A binder for this site on the head-tail adaptor protein of Sphingosinicella must solve two chemical problems at once. It has to cover a tryptophan and its aliphatic neighbours, which favor nonpolar company, while accommodating nearby lysine and arginine side chains, whose charges need water or polar partners.

Target sequence: MSGEMAGALKERIAIGVSGAGDAAGAAGDPVFGVPVWASVESEPPAMGARGERLAAPARYTIVMRGEASAKVGDRLQWRGERLTVIAVTRDPLRPDRILLRAEARP

Starting minibinder, 91 residues: SKILKEIDKQIKERKKKKKELKEKYGDIKFSPVYGMSGSEYLKKIIKFLEELKEMVENGEVTDEEGEEMLNMVKEEMKKALDSMRKEIEAQ

A model of the two together, with the target as the first chain:
Amino acid sequence: MSGEMAGALKERIAIGVSGAGDAAGAAGDPVFGVPVWASVESEPPAMGARGERLAAPARYTIVMRGEASAKVGDRLQWRGERLTVIAVTRDPLRPDRILLRAEARP
Amino acid sequence: SKILKEIDKQIKERKKKKKELKEKYGDIKFSPVYGMSGSEYLKKIIKFLEELKEMVENGEVTDEEGEEMLNMVKEEMKKALDSMRKEIEAQ
Repeated sequence: MSGEMAGALKERIAIGVSGAGDAAGAAGDPVFGVPVWASVESEPPAMGARGERLAAPARYTIVMRGEASAKVGDRLQWRGERLTVIAVTRDPLRPDRILLRAEARP
Repeated sequence: SKILKEIDKQIKERKKKKKELKEKYGDIKFSPVYGMSGSEYLKKIIKFLEELKEMVENGEVTDEEGEEMLNMVKEEMKKALDSMRKEIEAQ
């Protein structure tokens, strides 16, 4: 029996390419590629310095395989939600994974 | 395990189909598969199946989870192939 449940990459996320349009330089809707395997976890909501709950978009911690090509500002589509990558972290000791933070932005 | 054998079978079938689509349609690009040719699309599908195999082998997913993920890819691919065929027929 495997006791390993955490970090399973069983979600599918499509990564968009910003500015893919060519005519008239339209930087509009992204073109999404074939979805990749990923894990997705919700982050707790933000709190202000006085302990109040901030009205902030939902944020997610996302893990993908290390070959995934995602950068800050990239658009993602996950389960009908549009997200924007706000941080990318790569641990040089674990090159087989890439960690993203993403924020819900319709 | 049985899921690993099924994944291997699907990989082999998709490699054969990839060659067939390359021969039949060449580099024709299809909108239902993100502006790729049929062979380029199947190359991506094969990569995702190989990744799924590794995840099952490494215990990152259970056999049951692997079966669900395999079925998801099979359904995505079936719709994409059907849509590519319809695009050709509309020309």

The starting design sets Phe48 and Met55 of helix 2, and Met69 and Val73 of helix 3, against target Trp37. Around them, binder glutamates pair with target Lys10, Arg12, Arg65 and Arg97. All structures, and all judgments of stronger, weaker or unchanged binding, are computed rather than measured. Each mutant is made from, and compared with, the best design so far, called the reference.

## Mutant 1: p.Tyr34Trp

Given p.Tyr34Trp, the mutant is expected to fall short of the reference in binding the target. Tyr34, in a binder loop, rests against target Gly33 and Val34. With tryptophan there, the binder cannot be placed reliably. The larger ring may fit this loop poorly, and tyrosine stays.

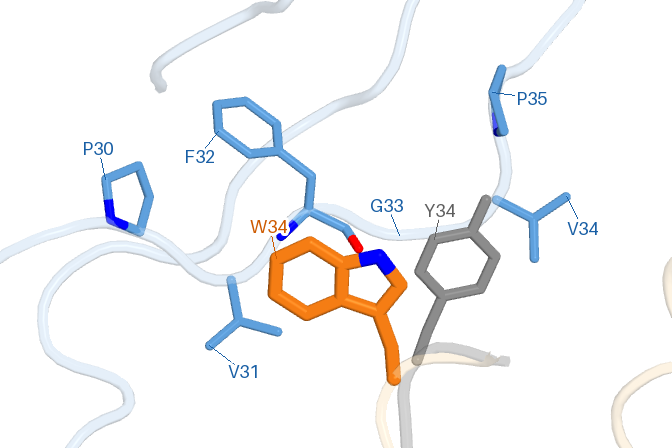
The p.Tyr34Trp mutant laid onto the earlier design's pose, with the old side chain gray, the new one orange and target Pro30 through Pro35 blue. Throughout, dashed lines are the polar contacts of just the one model drawn; some don't hold up in repeat predictions, and the text doesn't count them.

## Mutant 2: p.Glu65Asp

The mutation p.Glu65Asp leaves the design a far stronger predicted binder. The shorter acid on helix 3 keeps the salt bridge to target Lys10 and now also lies against that residue. The pose shifts: binder Pro32 gains a backbone hydrogen bond with target Phe32, and binder Tyr34 meets target Gly16 and Val17, while some contacts with target Val34 and Arg12 disappear. A shorter link may seat the whole binder better. This mutant becomes the reference.

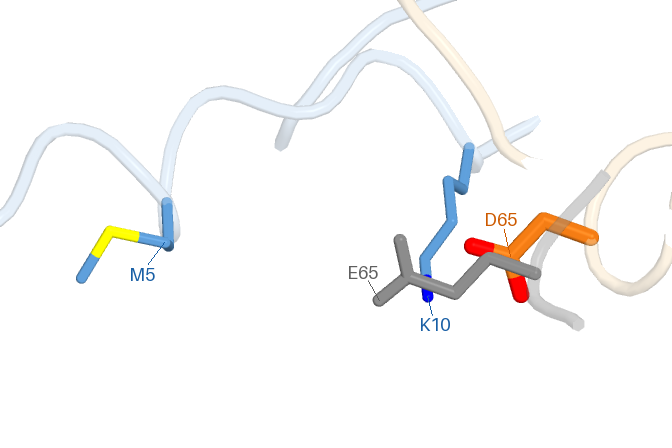
The p.Glu65Asp site beside target Met5 and Lys10.

## Mutant 3: p.Glu60Asp

Predicted affinity after p.Glu60Asp stands far below that of the reference. Glu60 reaches from a binder loop to form a salt bridge with target Arg97, whereas the aspartate mutant has no dependable binding geometry. The charge is unchanged, so reach or loop conformation may be responsible. Glu60 is retained.

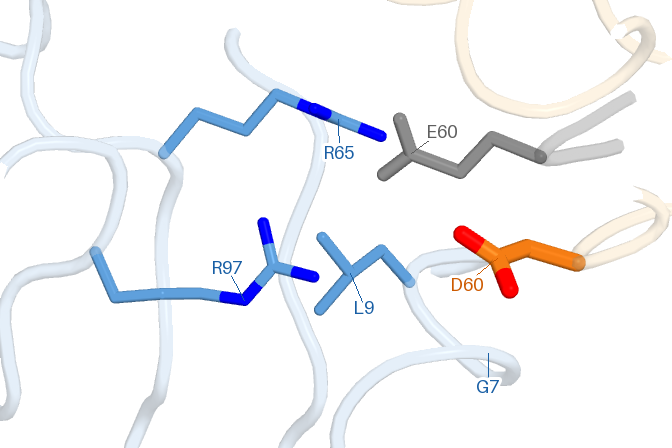
The p.Glu60Asp site with target Gly7, Leu9, Arg65 and Arg97.

## Mutant 4: p.Phe48Met

With p.Phe48Met in the binder, the computed verdict is improved binding. On helix 2, phenylalanine touches target Arg12, Pro35, Val36 and Trp37; methionine keeps only the Arg12 contact and the backbone hydrogen bond to Trp37. The pose moves again, giving up the contacts with target Phe32, Gly16 and Val17. Binder Tyr34 now meets target Val34 and Pro35, and binder Met36 also reaches Val34. A flexible chain may let the neighbouring surfaces settle better than a rigid ring does. Met48 is carried forward.

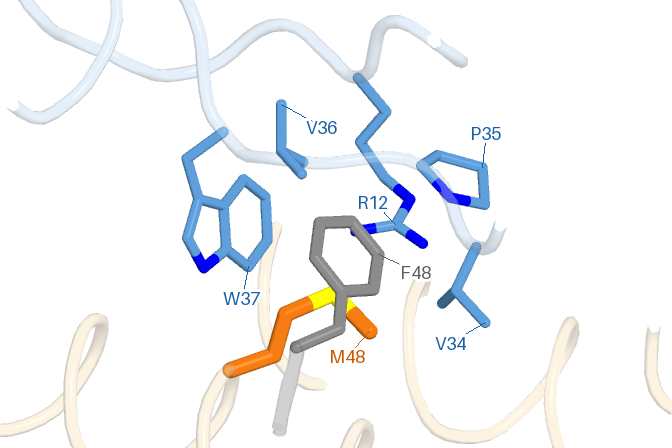
The p.Phe48Met site with target Arg12 and Val34 through Trp37.

## Mutant 5: p.Val73Tyr

Given p.Val73Tyr, the mutant is expected to bind much more weakly than the reference. Val73 on helix 3 sits directly against target Trp37, and no convincing complex emerges with tyrosine. A space suited to a small branched side chain probably cannot take a phenol ring. Valine stays.

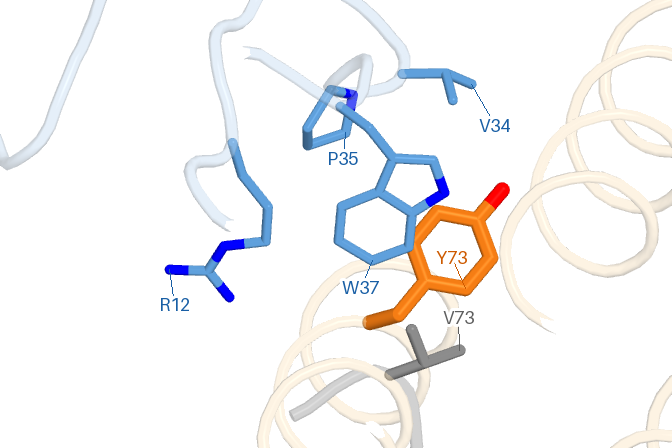
The p.Val73Tyr site with target Arg12, Val34, Pro35 and Trp37.

## Mutant 6: p.Met55Lys

The mutation p.Met55Lys makes the design a far weaker predicted binder. Met55 on helix 2 covers target Leu9 and Trp37, while the lysine mutant's position on the target is uncertain. The likely cost is a positive charge placed on a nonpolar patch, close to target Arg65. Methionine is kept.

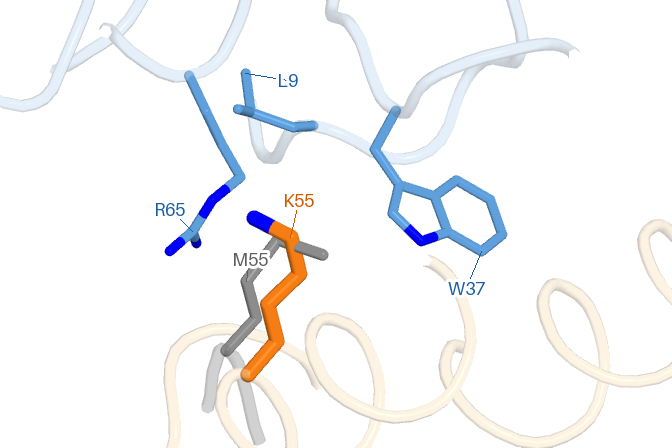
The p.Met55Lys site with target Leu9, Trp37 and Arg65.

## Mutant 7: p.Glu51Tyr

Modelled affinity after p.Glu51Tyr stands about level with that of the reference. Glu51 on helix 2 forms a salt bridge with target Arg65 but lies near the like charge of target Glu67. Tyrosine still touches Arg65 and hydrogen-bonds to Glu67. The lost attraction plausibly balances the relieved repulsion and the new bond. The reference is unchanged.

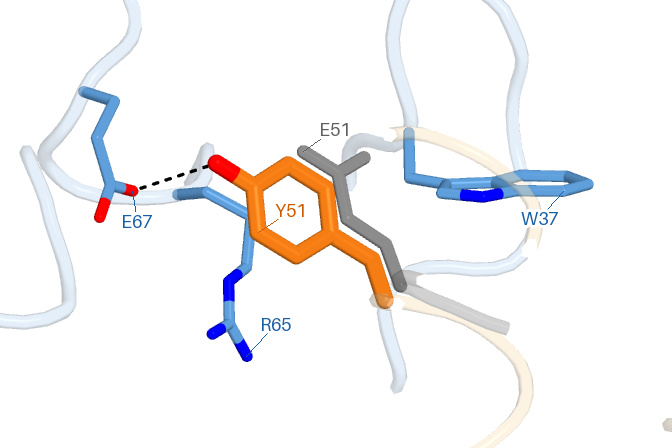
The p.Glu51Tyr site with target Trp37, Arg65 and Glu67.

## Mutant 8: p.Met72Lys

For p.Met72Lys, the predicted verdict is better binding. At this helix 3 position, both methionine and lysine lie against target Arg12, so the contacts do not explain the gain. In general, lysine can offer its hydrocarbon stem for packing while its amino group finds water or a polar partner. Lys72 joins the reference.

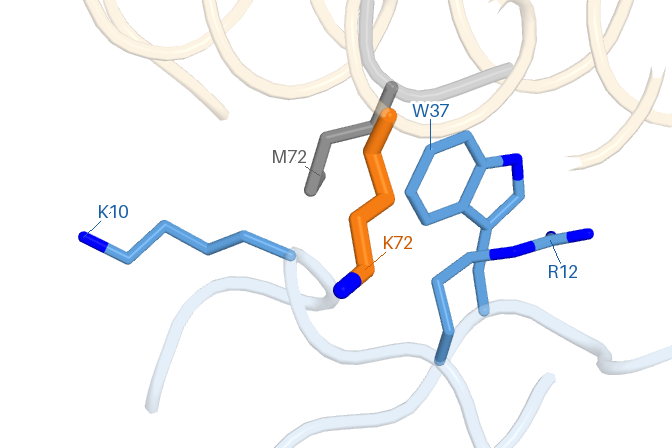
The p.Met72Lys site with target Lys10, Arg12 and Trp37.

## Mutant 9: p.Asp65Glu

Given p.Asp65Glu, which restores the starting residue, binding is expected to fall far short of the reference. Either acid touches target Lys10 and forms the salt bridge. The differences lie elsewhere: binder Glu51 loses its salt bridge to target Arg65, and binder Glu76 its packing against target Arg12, although binder Met48 gains contact with target Trp37. Side-chain length here seems to influence how the wider interface fits. Asp65 remains.

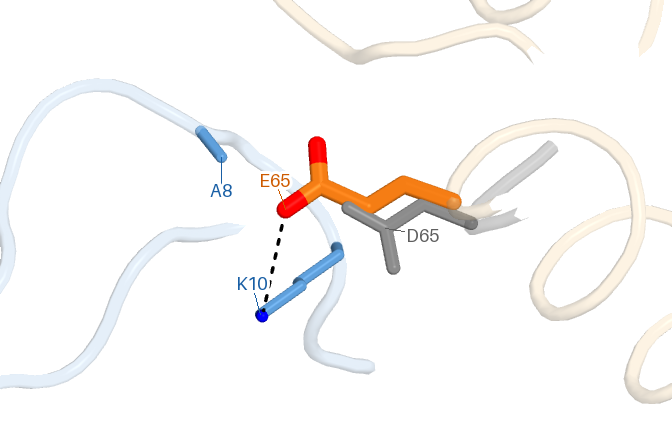
The p.Asp65Glu site beside target Ala8 and Lys10.

## Mutant 10: p.Met48Gln

The mutation p.Met48Gln leaves the design a stronger predicted binder. In the current reference, Met48 contributes only its backbone hydrogen bond to target Trp37. Glutamine preserves this, adds hydrogen bonds to target Arg12 and Trp37, and nestles against Arg12 and Val36. Its amide probably satisfies polar groups on these strands that methionine, though similar in length, serves poorly. Gln48 is adopted.

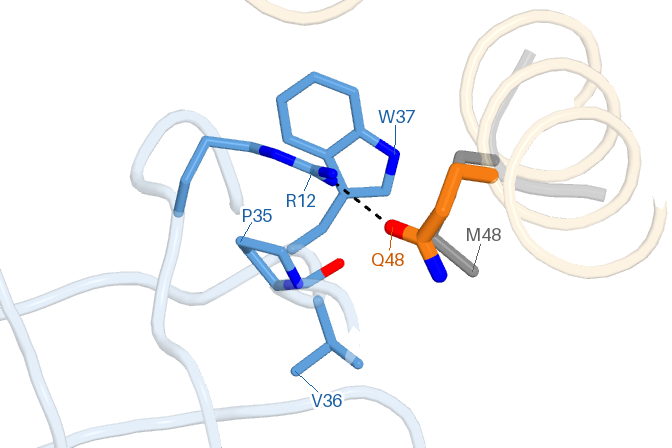
The p.Met48Gln site with target Arg12, Pro35, Val36 and Trp37.

## Mutant 11: p.Glu51Gln

Computed affinity after p.Glu51Gln is roughly level with that of the reference. Like tyrosine, glutamine stays against target Arg65 and exchanges the salt bridge for a hydrogen bond to target Glu67. Binder Gln48 also loses a hydrogen bond to target Trp37. The charge at position 51 appears dispensable when a polar group replaces it. The reference keeps Glu51.

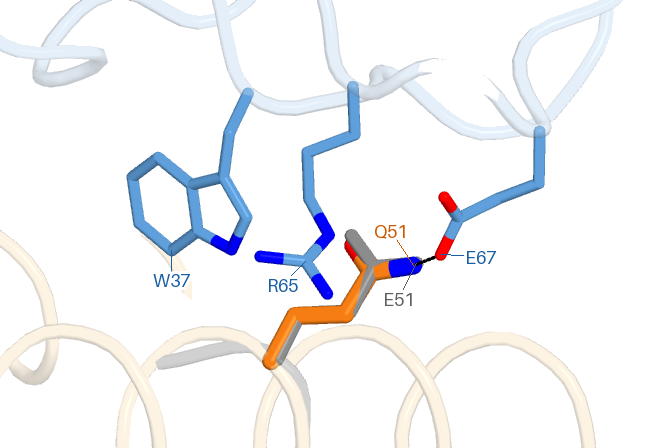
The p.Glu51Gln site with target Trp37, Arg65 and Glu67.

## Mutant 12: p.Glu60Tyr

With p.Glu60Tyr in the binder, predicted binding holds about steady. The salt bridge to target Arg97 disappears, but tyrosine lies against target Gly7, and binder Val61 reaches target Ala8 and Lys10. Binder Gln48 also gains a hydrogen bond to the backbone of target Trp37. These contacts may compensate in a way that aspartate cannot. Glu60 stays.

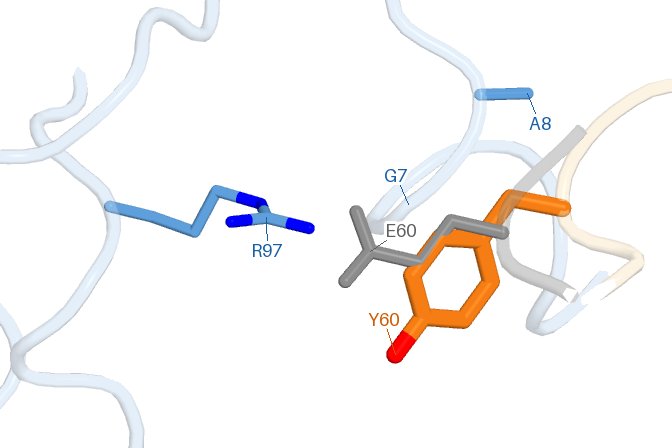
The p.Glu60Tyr site with target Gly7, Ala8 and Arg97.

## Mutant 13: p.Met69Glu

Given p.Met69Glu, the mutant is expected to bind far less well than the reference. Met69 on helix 3 contacts target Lys10 and Trp37; with glutamate, no trustworthy arrangement is found. An acid might seem a good partner for the lysine, but stripping water from a carboxylate beside the tryptophan probably costs too much. Met69 is retained.

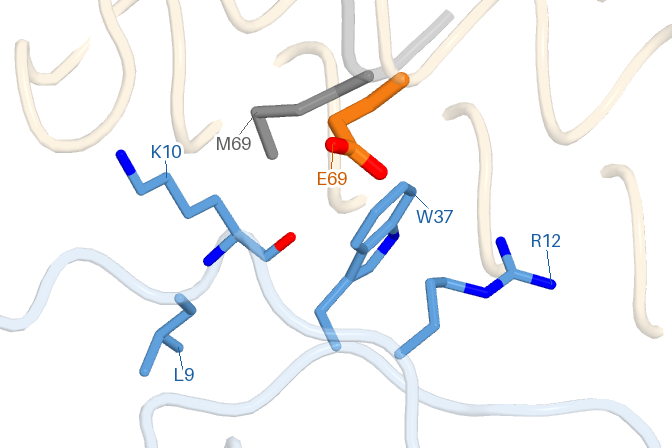
The p.Met69Glu site with target Leu9, Lys10, Arg12 and Trp37.

## Mutant 14: p.Glu76Thr

The mutation p.Glu76Thr leaves the design a much weaker predicted binder. Glu76 on helix 3 lies along target Arg12 and forms a salt bridge with it, whereas threonine offers only a hydrogen bond. Binder Gln48 loses its packing against Arg12 and a hydrogen bond to target Trp37, and binder Lys72 loses a bond it has by now formed to the backbone of target Lys10. New contacts with target Pro35 and Trp37 apparently cannot replace what the long acid supports. Glu76 stays.

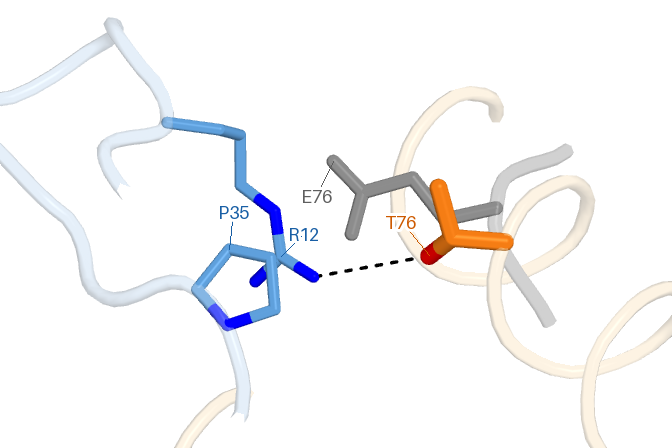
The p.Glu76Thr site beside target Arg12 and Pro35.

## Mutant 15: p.Met55Phe

Expected affinity after p.Met55Phe stands about even with that of the reference. Phenylalanine covers target Leu9 and Trp37 as methionine does and also touches target Arg65, while a hydrogen bond from binder Gln48 moves to the backbone of Trp37. Together with the lysine result, this suggests that nonpolar character matters more here than exact shape. Met55 remains.

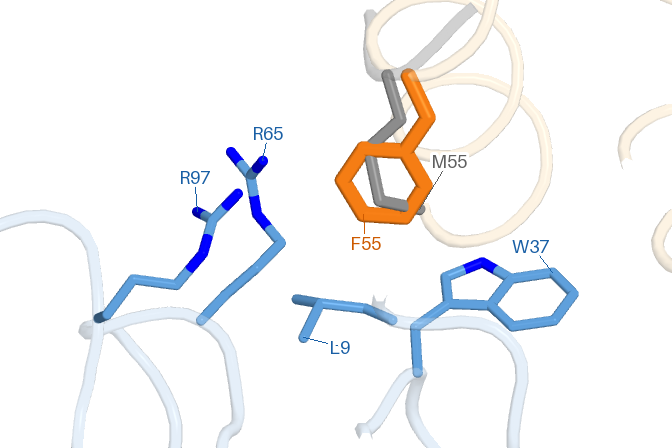
The p.Met55Phe site with target Leu9, Trp37, Arg65 and Arg97.

## Mutant 16: p.Glu51Met

For p.Glu51Met, the computed verdict is worsened binding. Methionine touches target Trp37, Arg65 and Glu67 but forms neither a salt bridge nor a hydrogen bond. Binder Gln48 gains a bond to the backbone of Trp37 and loses its packing against target Arg12. Since glutamate, tyrosine and glutamine fare alike, position 51 probably needs a polar group to engage its charged neighbours. The mutation is dropped.

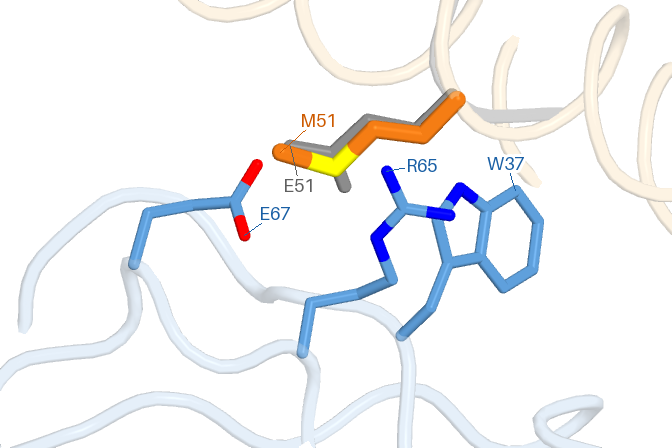
The p.Glu51Met site with target Trp37, Arg65 and Glu67.

## The resulting design

The best design is mutant 10, which combines p.Phe48Gln, p.Glu65Asp and p.Met72Lys relative to the start. It is predicted to bind far better than the starting design, and its interface is modelled with confidence.

Final sequence: SKILKEIDKQIKERKKKKKELKEKYGDIKFSPVYGMSGSEYLKKIIKQLEELKEMVENGEVTDEDGEEMLNKVKEEMKKALDSMRKEIEAQ

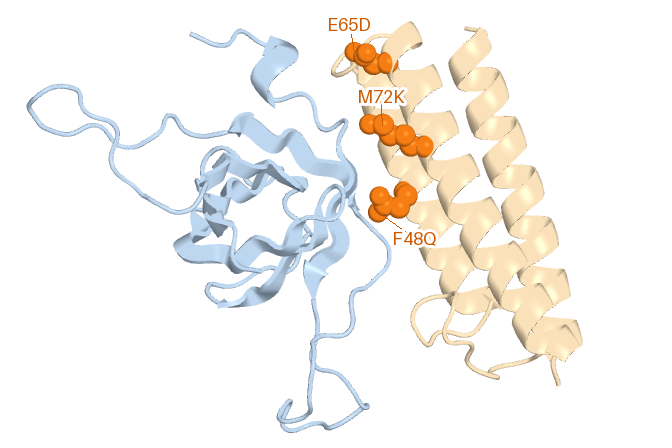
The whole final complex, with the target pale blue, the binder pale orange and the side chains that differ from the start as orange spheres.

The predictions favor a nonpolar cover for target Trp37 and Leu9, built from binder Leu52, Met55, Met69 and Val73. Position 55 accepts methionine or phenylalanine, but lysine there, glutamate at 69 and bulky tyrosine at 73 are all strongly disfavored. Against the target loop at Gly33 and Val34, binder position 34 does better with tyrosine than with tryptophan.

Around this centre, the predictions favor polar side chains of suitable length: glutamine at binder position 48 for target Arg12 and Trp37, the short aspartate at 65 for target Lys10, lysine at 72 near that residue's backbone, and glutamate at 76 for Arg12. Binder position 51 tolerates glutamate, glutamine or tyrosine, and position 60 glutamate or tyrosine. The choices to avoid are methionine at 51, aspartate at 60, glutamate at 65 and threonine at 76. In these models, matching a target charge is not enough, because the preferred length of an acid differs from one position to the next.